# Interface variants of a minibinder against SarZ

The target was the HTH-type transcriptional regulator SarZ from Psychromonas.

Target sequence: MPHSQLKFESFIYLMKKNWPDAYKGLFLLFPRIERIASDINNKIDNIMKAQDLLASDFHLLTAIRRSNSVPPFELKPSELCNYMLFSWGGLSKVMKRLEAKEIITRVSSEEDKRISMIRLTEKGRSIVDTSVLELQTIQAQLLDGFTNEEITLLDKLLAKLVNNIES

Starting binder: SKAKEKVIERLLRMLKILRKDLSEAVDKYSKAKEKAFKSGSDEDKKKVDSDKESAEDIAERMARVRKKLAKAEQ

Predicted complex (target, then binder):
């Protein structure tokens, strides 16, 4: 099994020692965010791999799952493509795989029968709901030792950064 | 080491079993939510809370096993 054993402190040590000019201008926040994001992505990969699925499958399924508060959970292919930032070819590949596994299905839209809606099956709903709960409990353990005030402040500060990216 | 490999194998088997248990508990929770939405009764809403707690307990067990697995792979 591949794994990384390099601790973040080793990165800091090597930067200070071997590349001090770059270290002086470095905002450690960004390497930390990259490490955290990589860890979260690895956890998603592991959860999906155990079910013979891909991380791209998880992202598509969660997008469909949040389309409504109650069944049916469905979206237009155009909505999925825009929301997921997939190319049409990339989205088509994911949809074919999930349809073959009976995780999604196609149904005619009530508003326009020419449009096939992409609907989450009961099997698909079970997979996504189970996977999301599993991920959320893993993430909650990462927050062990934080106060509610610390979590709220961290979220507020990260939201400011996200806003700078999106504006 | 061979002892390290046996620990890892056992933890992976535990995760497989727990994942099946979690899926079943999540499905029960989903059915309970649907029934409570249709009935609106306090009894059905209380069942929702109970089934949610059961699913969360299993997910927490899985998270602990994953933490042990990560440590064993170090």
């Amino acid at each position: 099994m591949p794994h990384s054993q390099l601790k973040f402190e080793s990165f800091i040590y090597l930067m200070k020692k071997n590349w001090p000019d770059a270290y002086k201008g470095l905002f450690l926040l960004f390497p930390r965010i990259e490490r955290i994001a990589s860890d979260i992505n690895n956890k998603i990969d592991n959860i999906m791999k155990a079910q013979d699925l891909l991380a791209s499958d998880f992202h598509l399924l969660t997008a469909i799952r949040r389309s409504n508060s109650v069944p049916p959970f469905e979206l237009k292919p155009s909505e999925l493509c825009n929301y997921m930032l997939f190319s049409w070819g990339g989205l088509s590949k994911v949809m074919k795989r999930l349809e073959a596994k009976e995780i999604i299905t196609r149904v005619s839209s009530e508003e326009d029968k020419r449009i096939s809606m992409i609907r989450l099956t009961e099997k698909g709903r079970s997979i996504v709901d189970t996977s999301v709960l599993e991920l959320q409990t893993i993430q909650a353990q990462l927050l062990d030792g934080f106060t509610n005030e610390e979590i709220t402040l961290l979220d507020k500060l990260l939201a400011k950064l996200v806003n700078n990216i999106e504006s | 080491s061979k002892a390290k490999e046996k620990v890892i194998e056992r933890l992976l088997r535990m995760l497989k079993i727990l994942r099946k248990d979690l899926s079943e508990a999540v499905d029960k929770y989903s059915k309970a939510k649907e029934k409570a939405f249709k009935s609106g009764s306090d009894e059905d809403k209380k069942k929702v809370d109970s089934d949610k707690e059961s699913a969360e307990d299993i997910a927490e067990r899985m998270a602990r096993v994953r933490k042990k697995l990560a440590k064993a792979e170090q």

All structures and effects on binding described here were computed, not measured.

## Around target Glu134

The first variant was p.Leu12Phe/p.Arg19Ile, both in binder helix 1. Leu12 had no stable contact with the target, whereas Arg19 lay against target Gln51 and formed a salt bridge with target Glu134. Computed binding went down, and the starting design remained the incumbent. The complex could not be modelled reliably. Isoleucine cannot supply the salt bridge, a plausible cost, although Phe12 may have contributed.

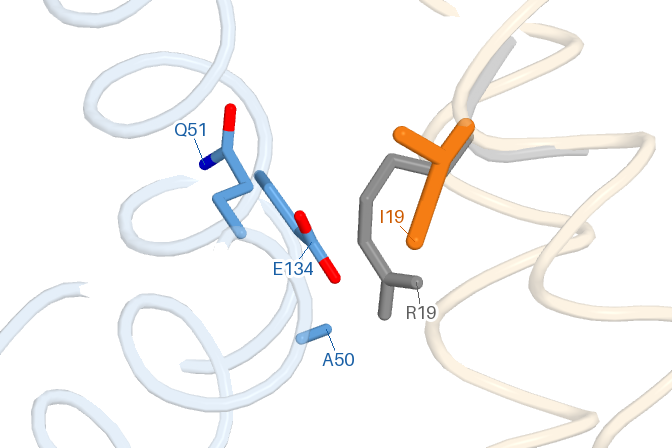
The p.Arg19Ile site near target Ala50, Gln51 and Glu134, with the old side chain gray, the new one orange and target residues blue. Each close-up shows one of several predicted models, with close polar atoms joined by dashes; the discussion ignores those that don't recur across predictions.

In p.Arg19Asn/p.Glu56Leu/p.Glu73Leu, the same arginine was replaced along with two helix 2 glutamates. Glu56 had grazed target Leu133, and Glu73 had no lasting contact. This was a poorer predicted binder and was set aside. Its placement on the target was also uncertain. Both variants lacking Arg19 thus suggested a need for a long, positive side chain there, though neither isolated it.

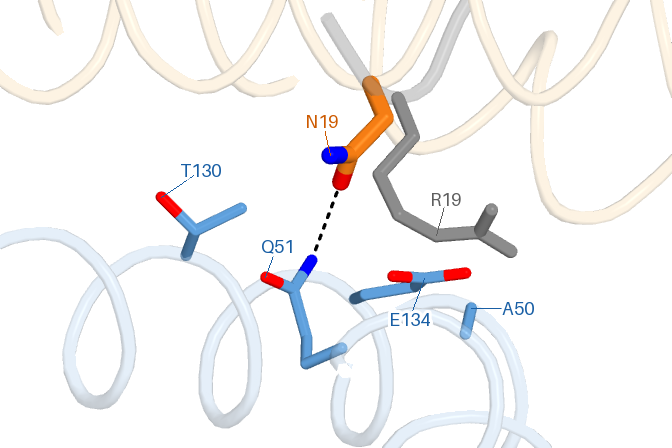
The p.Arg19Asn swap beside target Gln51, Thr130 and Glu134.

The single swap p.Arg66His, in helix 2, replaced an arginine that paired with target Glu134 and rested on target Ile138. The calculation favored it, and it became the incumbent. His66 hydrogen-bonded to Glu134 and packed against both residues. A compact ring may fit here better than a long, flexible chain while still giving the carboxylate a polar partner.

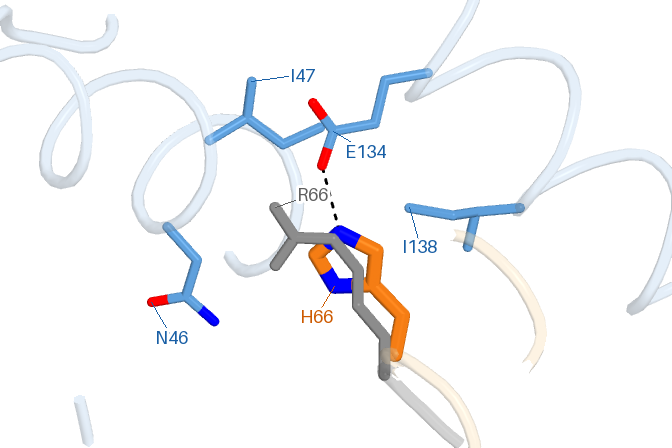
The p.Arg66His swap with target Ile47, Glu134 and Ile138.

Next, p.Glu56Arg/p.His66Gly/p.Gln74Thr altered that histidine, the marginal contact of Glu56 with target Leu133, and the terminal Gln74, which had no steady partner. The combination was predicted to be harmful and was dropped. No dependable binding arrangement emerged. Glycine lacks a side chain and tends to destabilize helices, making it a likely but unproven cause.

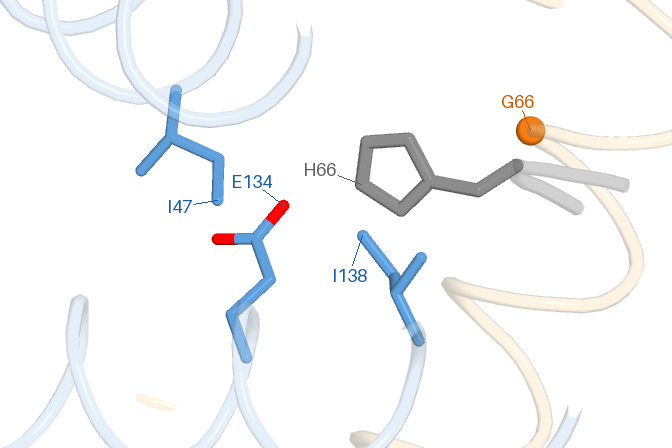
The p.His66Gly swap facing target Ile47, Glu134 and Ile138.

## Target Ser126 and Thr137

Ser23 in binder helix 1, which hydrogen-bonded to target Ser126, was exchanged in p.Ser23Gln. Computed binding went up, and the swap was retained. Gln23 preserved the bond and also reached target Thr130, so its extra length probably improved the fit.

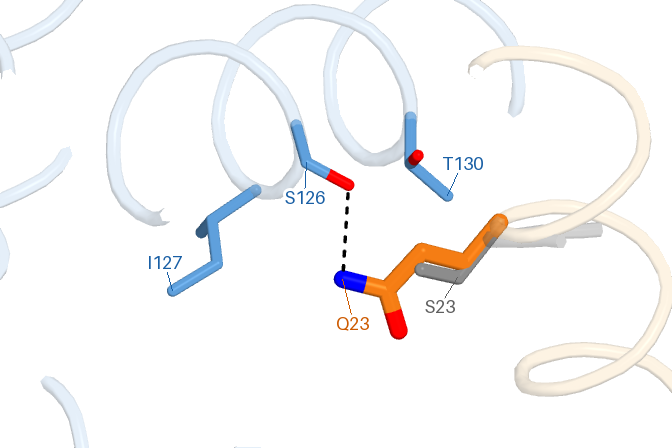
The p.Ser23Gln swap near target Ser126, Ile127 and Thr130.

The variant p.Ala63Leu enlarged a helix 2 residue that sat against target Thr137, Ile138 and Gln141. It was strongly disfavored by the calculation, and alanine stayed. Leu63 touched the same residues, but binder Leu22 lost contact with target Glu134, and binder Glu60 with Thr137. The space seemed to suit a methyl group, with leucine wedging the surfaces apart.

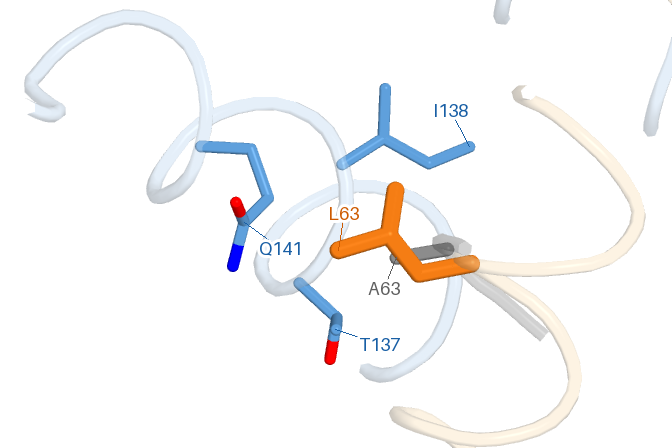
The p.Ala63Leu swap against target Thr137, Ile138 and Gln141.

## Target Arg125 and Leu133

Further along helix 1, p.Ser30Asn/p.Glu34Asp changed residues that only brushed target Arg125 and Pro71, respectively. The result was a better predicted binder and the new incumbent. Asn30 lay against Arg125 and hydrogen-bonded to target Asp129, while Asp34 formed a salt bridge with Arg125, which binder Asp27 relinquished. Binder Phe37 gained contact with target Val70, although binder Lys33 now sat near the like charge of Arg125. A neutral amide and a short acid appeared to complement this patch of mixed charge, but their contributions were not separated.

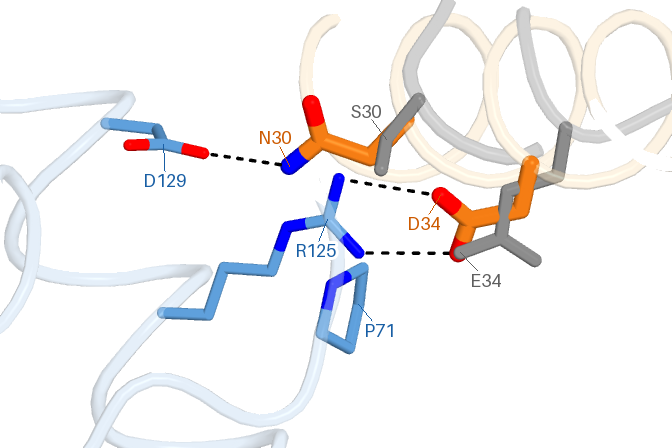
The p.Ser30Asn/p.Glu34Asp swaps with target Pro71, Arg125 and Asp129.

The variant p.Asn30Arg/p.Phe37Tyr/p.Arg64Glu replaced the asparagine at target Arg125 and Asp129, the phenylalanine on target Val70, and a helix 2 arginine that skimmed target Gln141. Computed binding fell sharply, leaving the incumbent in place. The modelled complex was too uncertain to assign contacts. Repulsion between Arg30 and Arg125 was one possible cause among the three swaps.

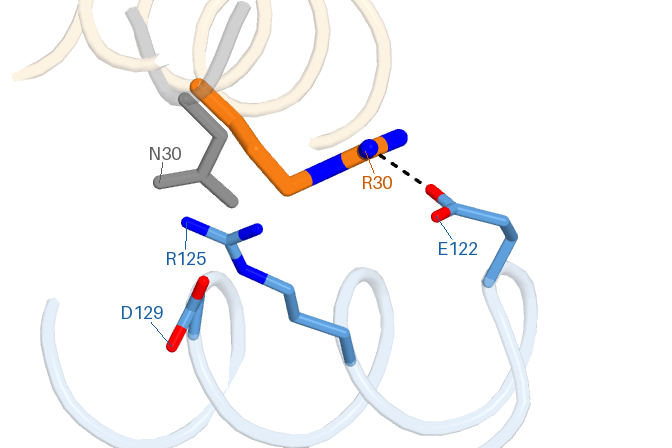
The p.Asn30Arg swap near target Glu122, Arg125 and Asp129.

Both helices changed in p.Phe37His/p.Ala55Gln/p.Ala59Val. Phe37 had rested on target Val70, Ala55 had scarcely reached target Leu133, and Ala59 had contacted Leu133 and Thr137. The set was predicted to be helpful and was carried forward. His37 stayed on Val70, and Gln55 and Val59 both packed against Leu133. Binder Leu22 also gained contact with Leu133, and Arg19 settled against target Glu134, while contacts with target Gln51, Asp129 and Thr137 were given up. Fuller burial of the hydrophobic Leu133 may explain the net gain, though no swap was tested alone.

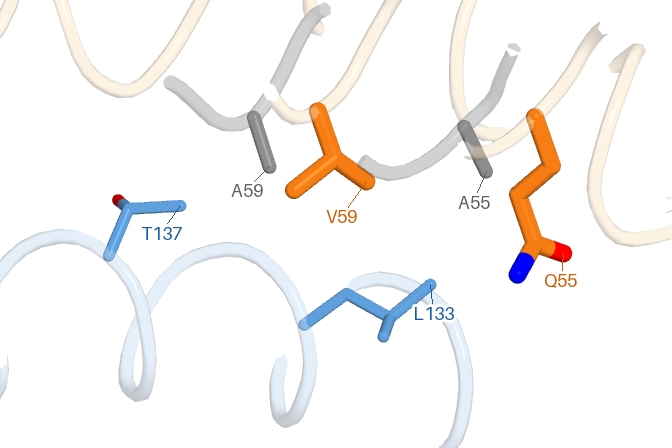
The p.Ala55Gln/p.Ala59Val swaps with target Leu133 and Thr137.

## Binder positions 34 and 66

In p.Asp34Ile/p.His66Leu, hydrophobic residues replaced the aspartate that met target Pro71 and Arg125 and the histidine that met target Glu134 and Ile138. This was a much poorer predicted binder and was not kept. Ile34 found no stable partner, and Leu66 lay on target Thr137 and Ile138 without engaging Glu134. Binder Val26, His37 and Val59 also lost packing, despite a new backbone hydrogen bond from Ala63 to target Gln141. Removing polar anchors from both helices probably loosened the fit.

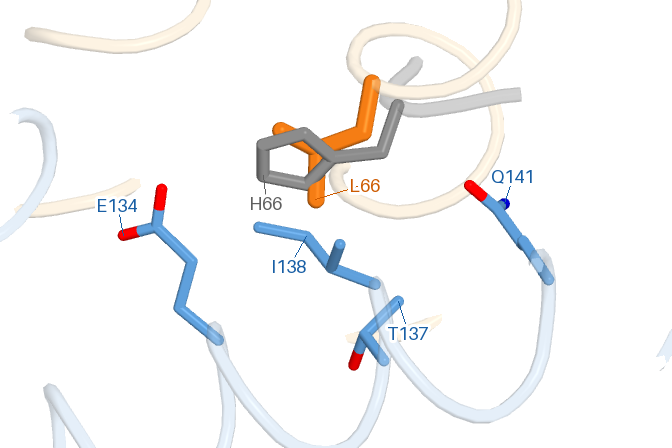
The p.His66Leu swap among target Glu134, Thr137, Ile138 and Gln141.

The swap p.His66Thr changed only the histidine bonded to target Glu134. It was disfavored by the calculation, so His66 remained. Thr66 contacted target Ile138 and Gln141, and binder Met62 and Ala70 gained packing nearby, but the bond to Glu134 was gone. Threonine was probably too short to reach the carboxylate, so polarity alone did not suffice.

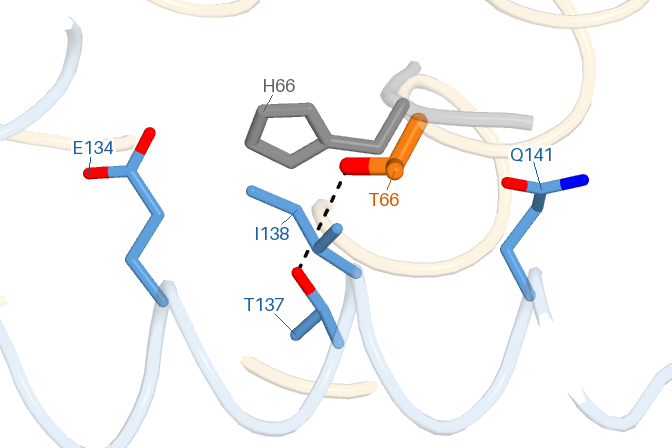
The p.His66Thr swap with target Glu134, Ile138 and Gln141.

## Along binder helix 1

With p.Gln23Lys, a positive side chain replaced the glutamine bonded to target Ser126. The swap was predicted to be harmless but offered no clear gain, and Gln23 was kept. Lys23 only grazed Ser126 and Thr130, while binder Val26 regained contact with target Asp129. The hydrogen bond therefore looked dispensable, and length may have mattered more here.

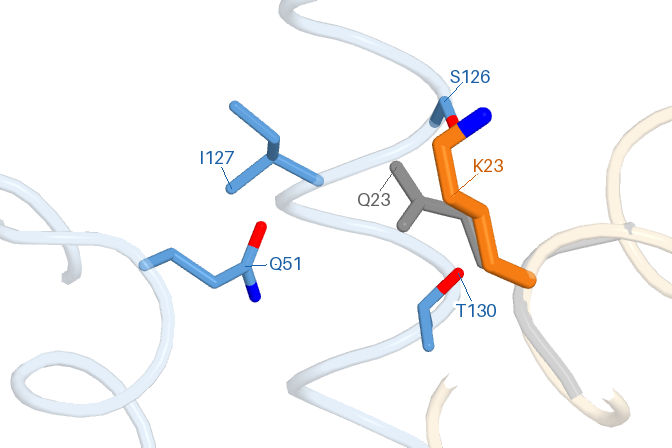
The p.Gln23Lys swap near target Ser126 and Thr130.

The variant p.Leu15Tyr placed an aromatic ring where leucine had made only glancing contact with target Glu134. Computed binding went down steeply, and Leu15 stayed. Tyr15 packed against Glu134 and hydrogen-bonded to it, and binder Arg19 and Ala63 gained bonds to target Gln51 and Gln141, respectively. However, His66 lost its bond to Glu134, Val59 left target Leu133, and Ala63 left target Thr137. Tyrosine apparently competed for the carboxylate and disturbed the seating of helix 2.

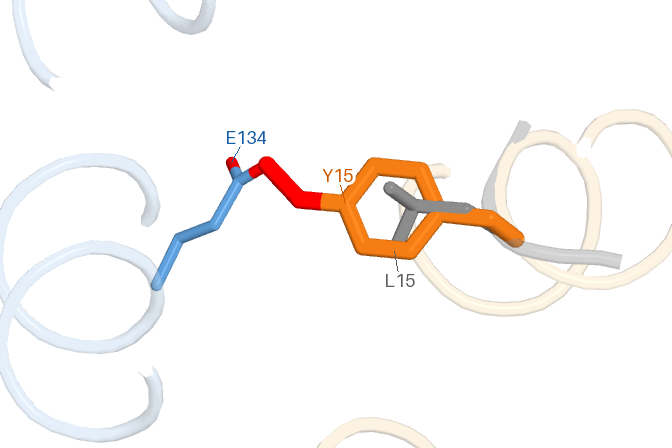
The p.Leu15Tyr swap beside target Glu134.

The swaps p.Leu15Met/p.Leu22Ala/p.Asp27Ile involved that same leucine, another lying on target Thr130 and Leu133, and an aspartate bonded to target Ser126. Together they were expected to hurt and were not adopted. Met15 remained peripheral, Ala22 hardly reached Thr130, and Ile27 touched Ser126 without a hydrogen bond. Binder Gln23 shifted from Ser126 to target Gln51 and Thr130. Lost hydrophobic packing and lost bonds to Ser126 were both plausible causes.

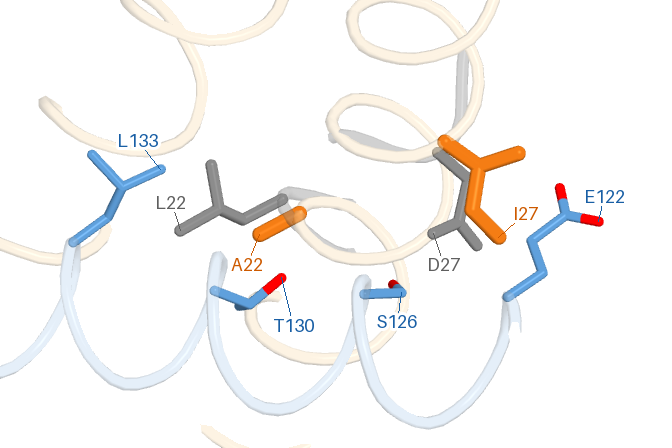
The p.Leu22Ala/p.Asp27Ile swaps with target Ser126, Thr130 and Leu133.

The swap p.Asp34Ala removed the carboxylate from the residue that touched target Pro71 and paired with target Arg125. The calculation disfavored it, and the incumbent stood. Ala34 made no lasting contact, and binder His37 left target Val70. A new hydrogen bond from binder Asn30 to Arg125 did not compensate, nor did relief of the like-charge pairing between binder Lys33 and target Arg65. This supported a role for Asp34 in securing this end of the helix.

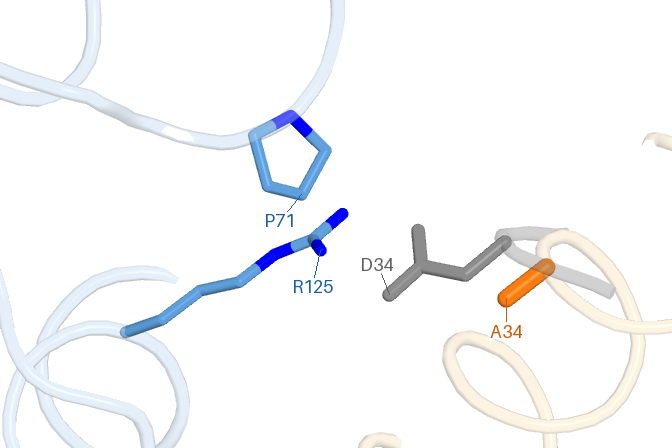
The p.Asp34Ala swap near target Pro71 and Arg125.

In p.Asn30Glu/p.Gln55Met, the replaced residues were the asparagine at target Arg125 and Asp129 and the helix 2 glutamine on target Leu133. The pair was predicted to be very harmful and was discarded. Glu30 formed a salt bridge with Arg125 but also approached the negative Asp129, and Met55 made little contact with Leu133. Binder Gln23 lost its bond to target Ser126, and Val26 left target Thr130. Either charge at position 30 may meet a repulsive neighbor, although both charged swaps came with other changes.

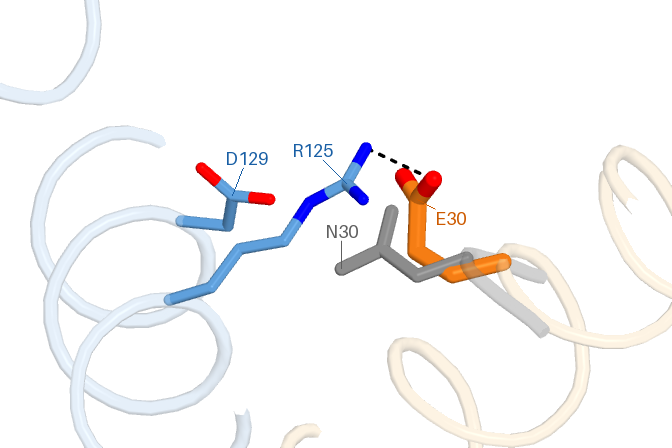
The p.Asn30Glu swap with target Arg125 and Asp129.

## The interface as a whole

The best design was p.Ser23Gln/p.Ser30Asn/p.Glu34Asp/p.Phe37His/p.Ala55Gln/p.Ala59Val/p.Arg66His. It was a far better predicted binder than the start, with a confidently modelled interface.

Final binder: SKAKEKVIERLLRMLKILRKDLQEAVDKYNKAKDKAHKSGSDEDKKKVDSDKESQEDIVERMARVHKKLAKAEQ

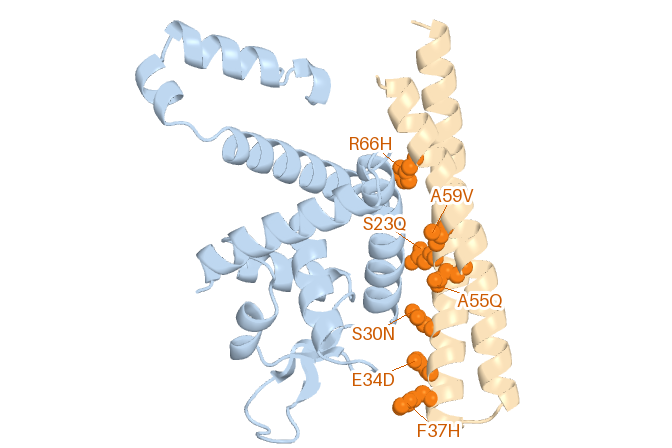
The whole final complex, with the target pale blue, the binder pale orange and side chains that differ from the start as orange spheres.

The predictions favored polar anchors on either side of a hydrophobic center. At target Glu134, they preferred histidine at binder position 66 and, less certainly, arginine at 19. At target Arg125 and Asp129, they preferred aspartate at 34 with neutral asparagine at 30. Between these sites, binder Leu22, Val26, Gln55 and Val59 covered target Thr130 and Leu133. Position 63 favored alanine against target Thr137, while position 23 accepted glutamine or lysine.

The calculations disfavored leucine at 63, tyrosine at 15, and residues at 34 or 66 that could not engage their charged partners. Charge at 30 and a small residue at 22 also looked unfavorable, though only in combined variants. Added hydrogen bonds or salt bridges did not raise computed binding when they came at the expense of the surrounding fit.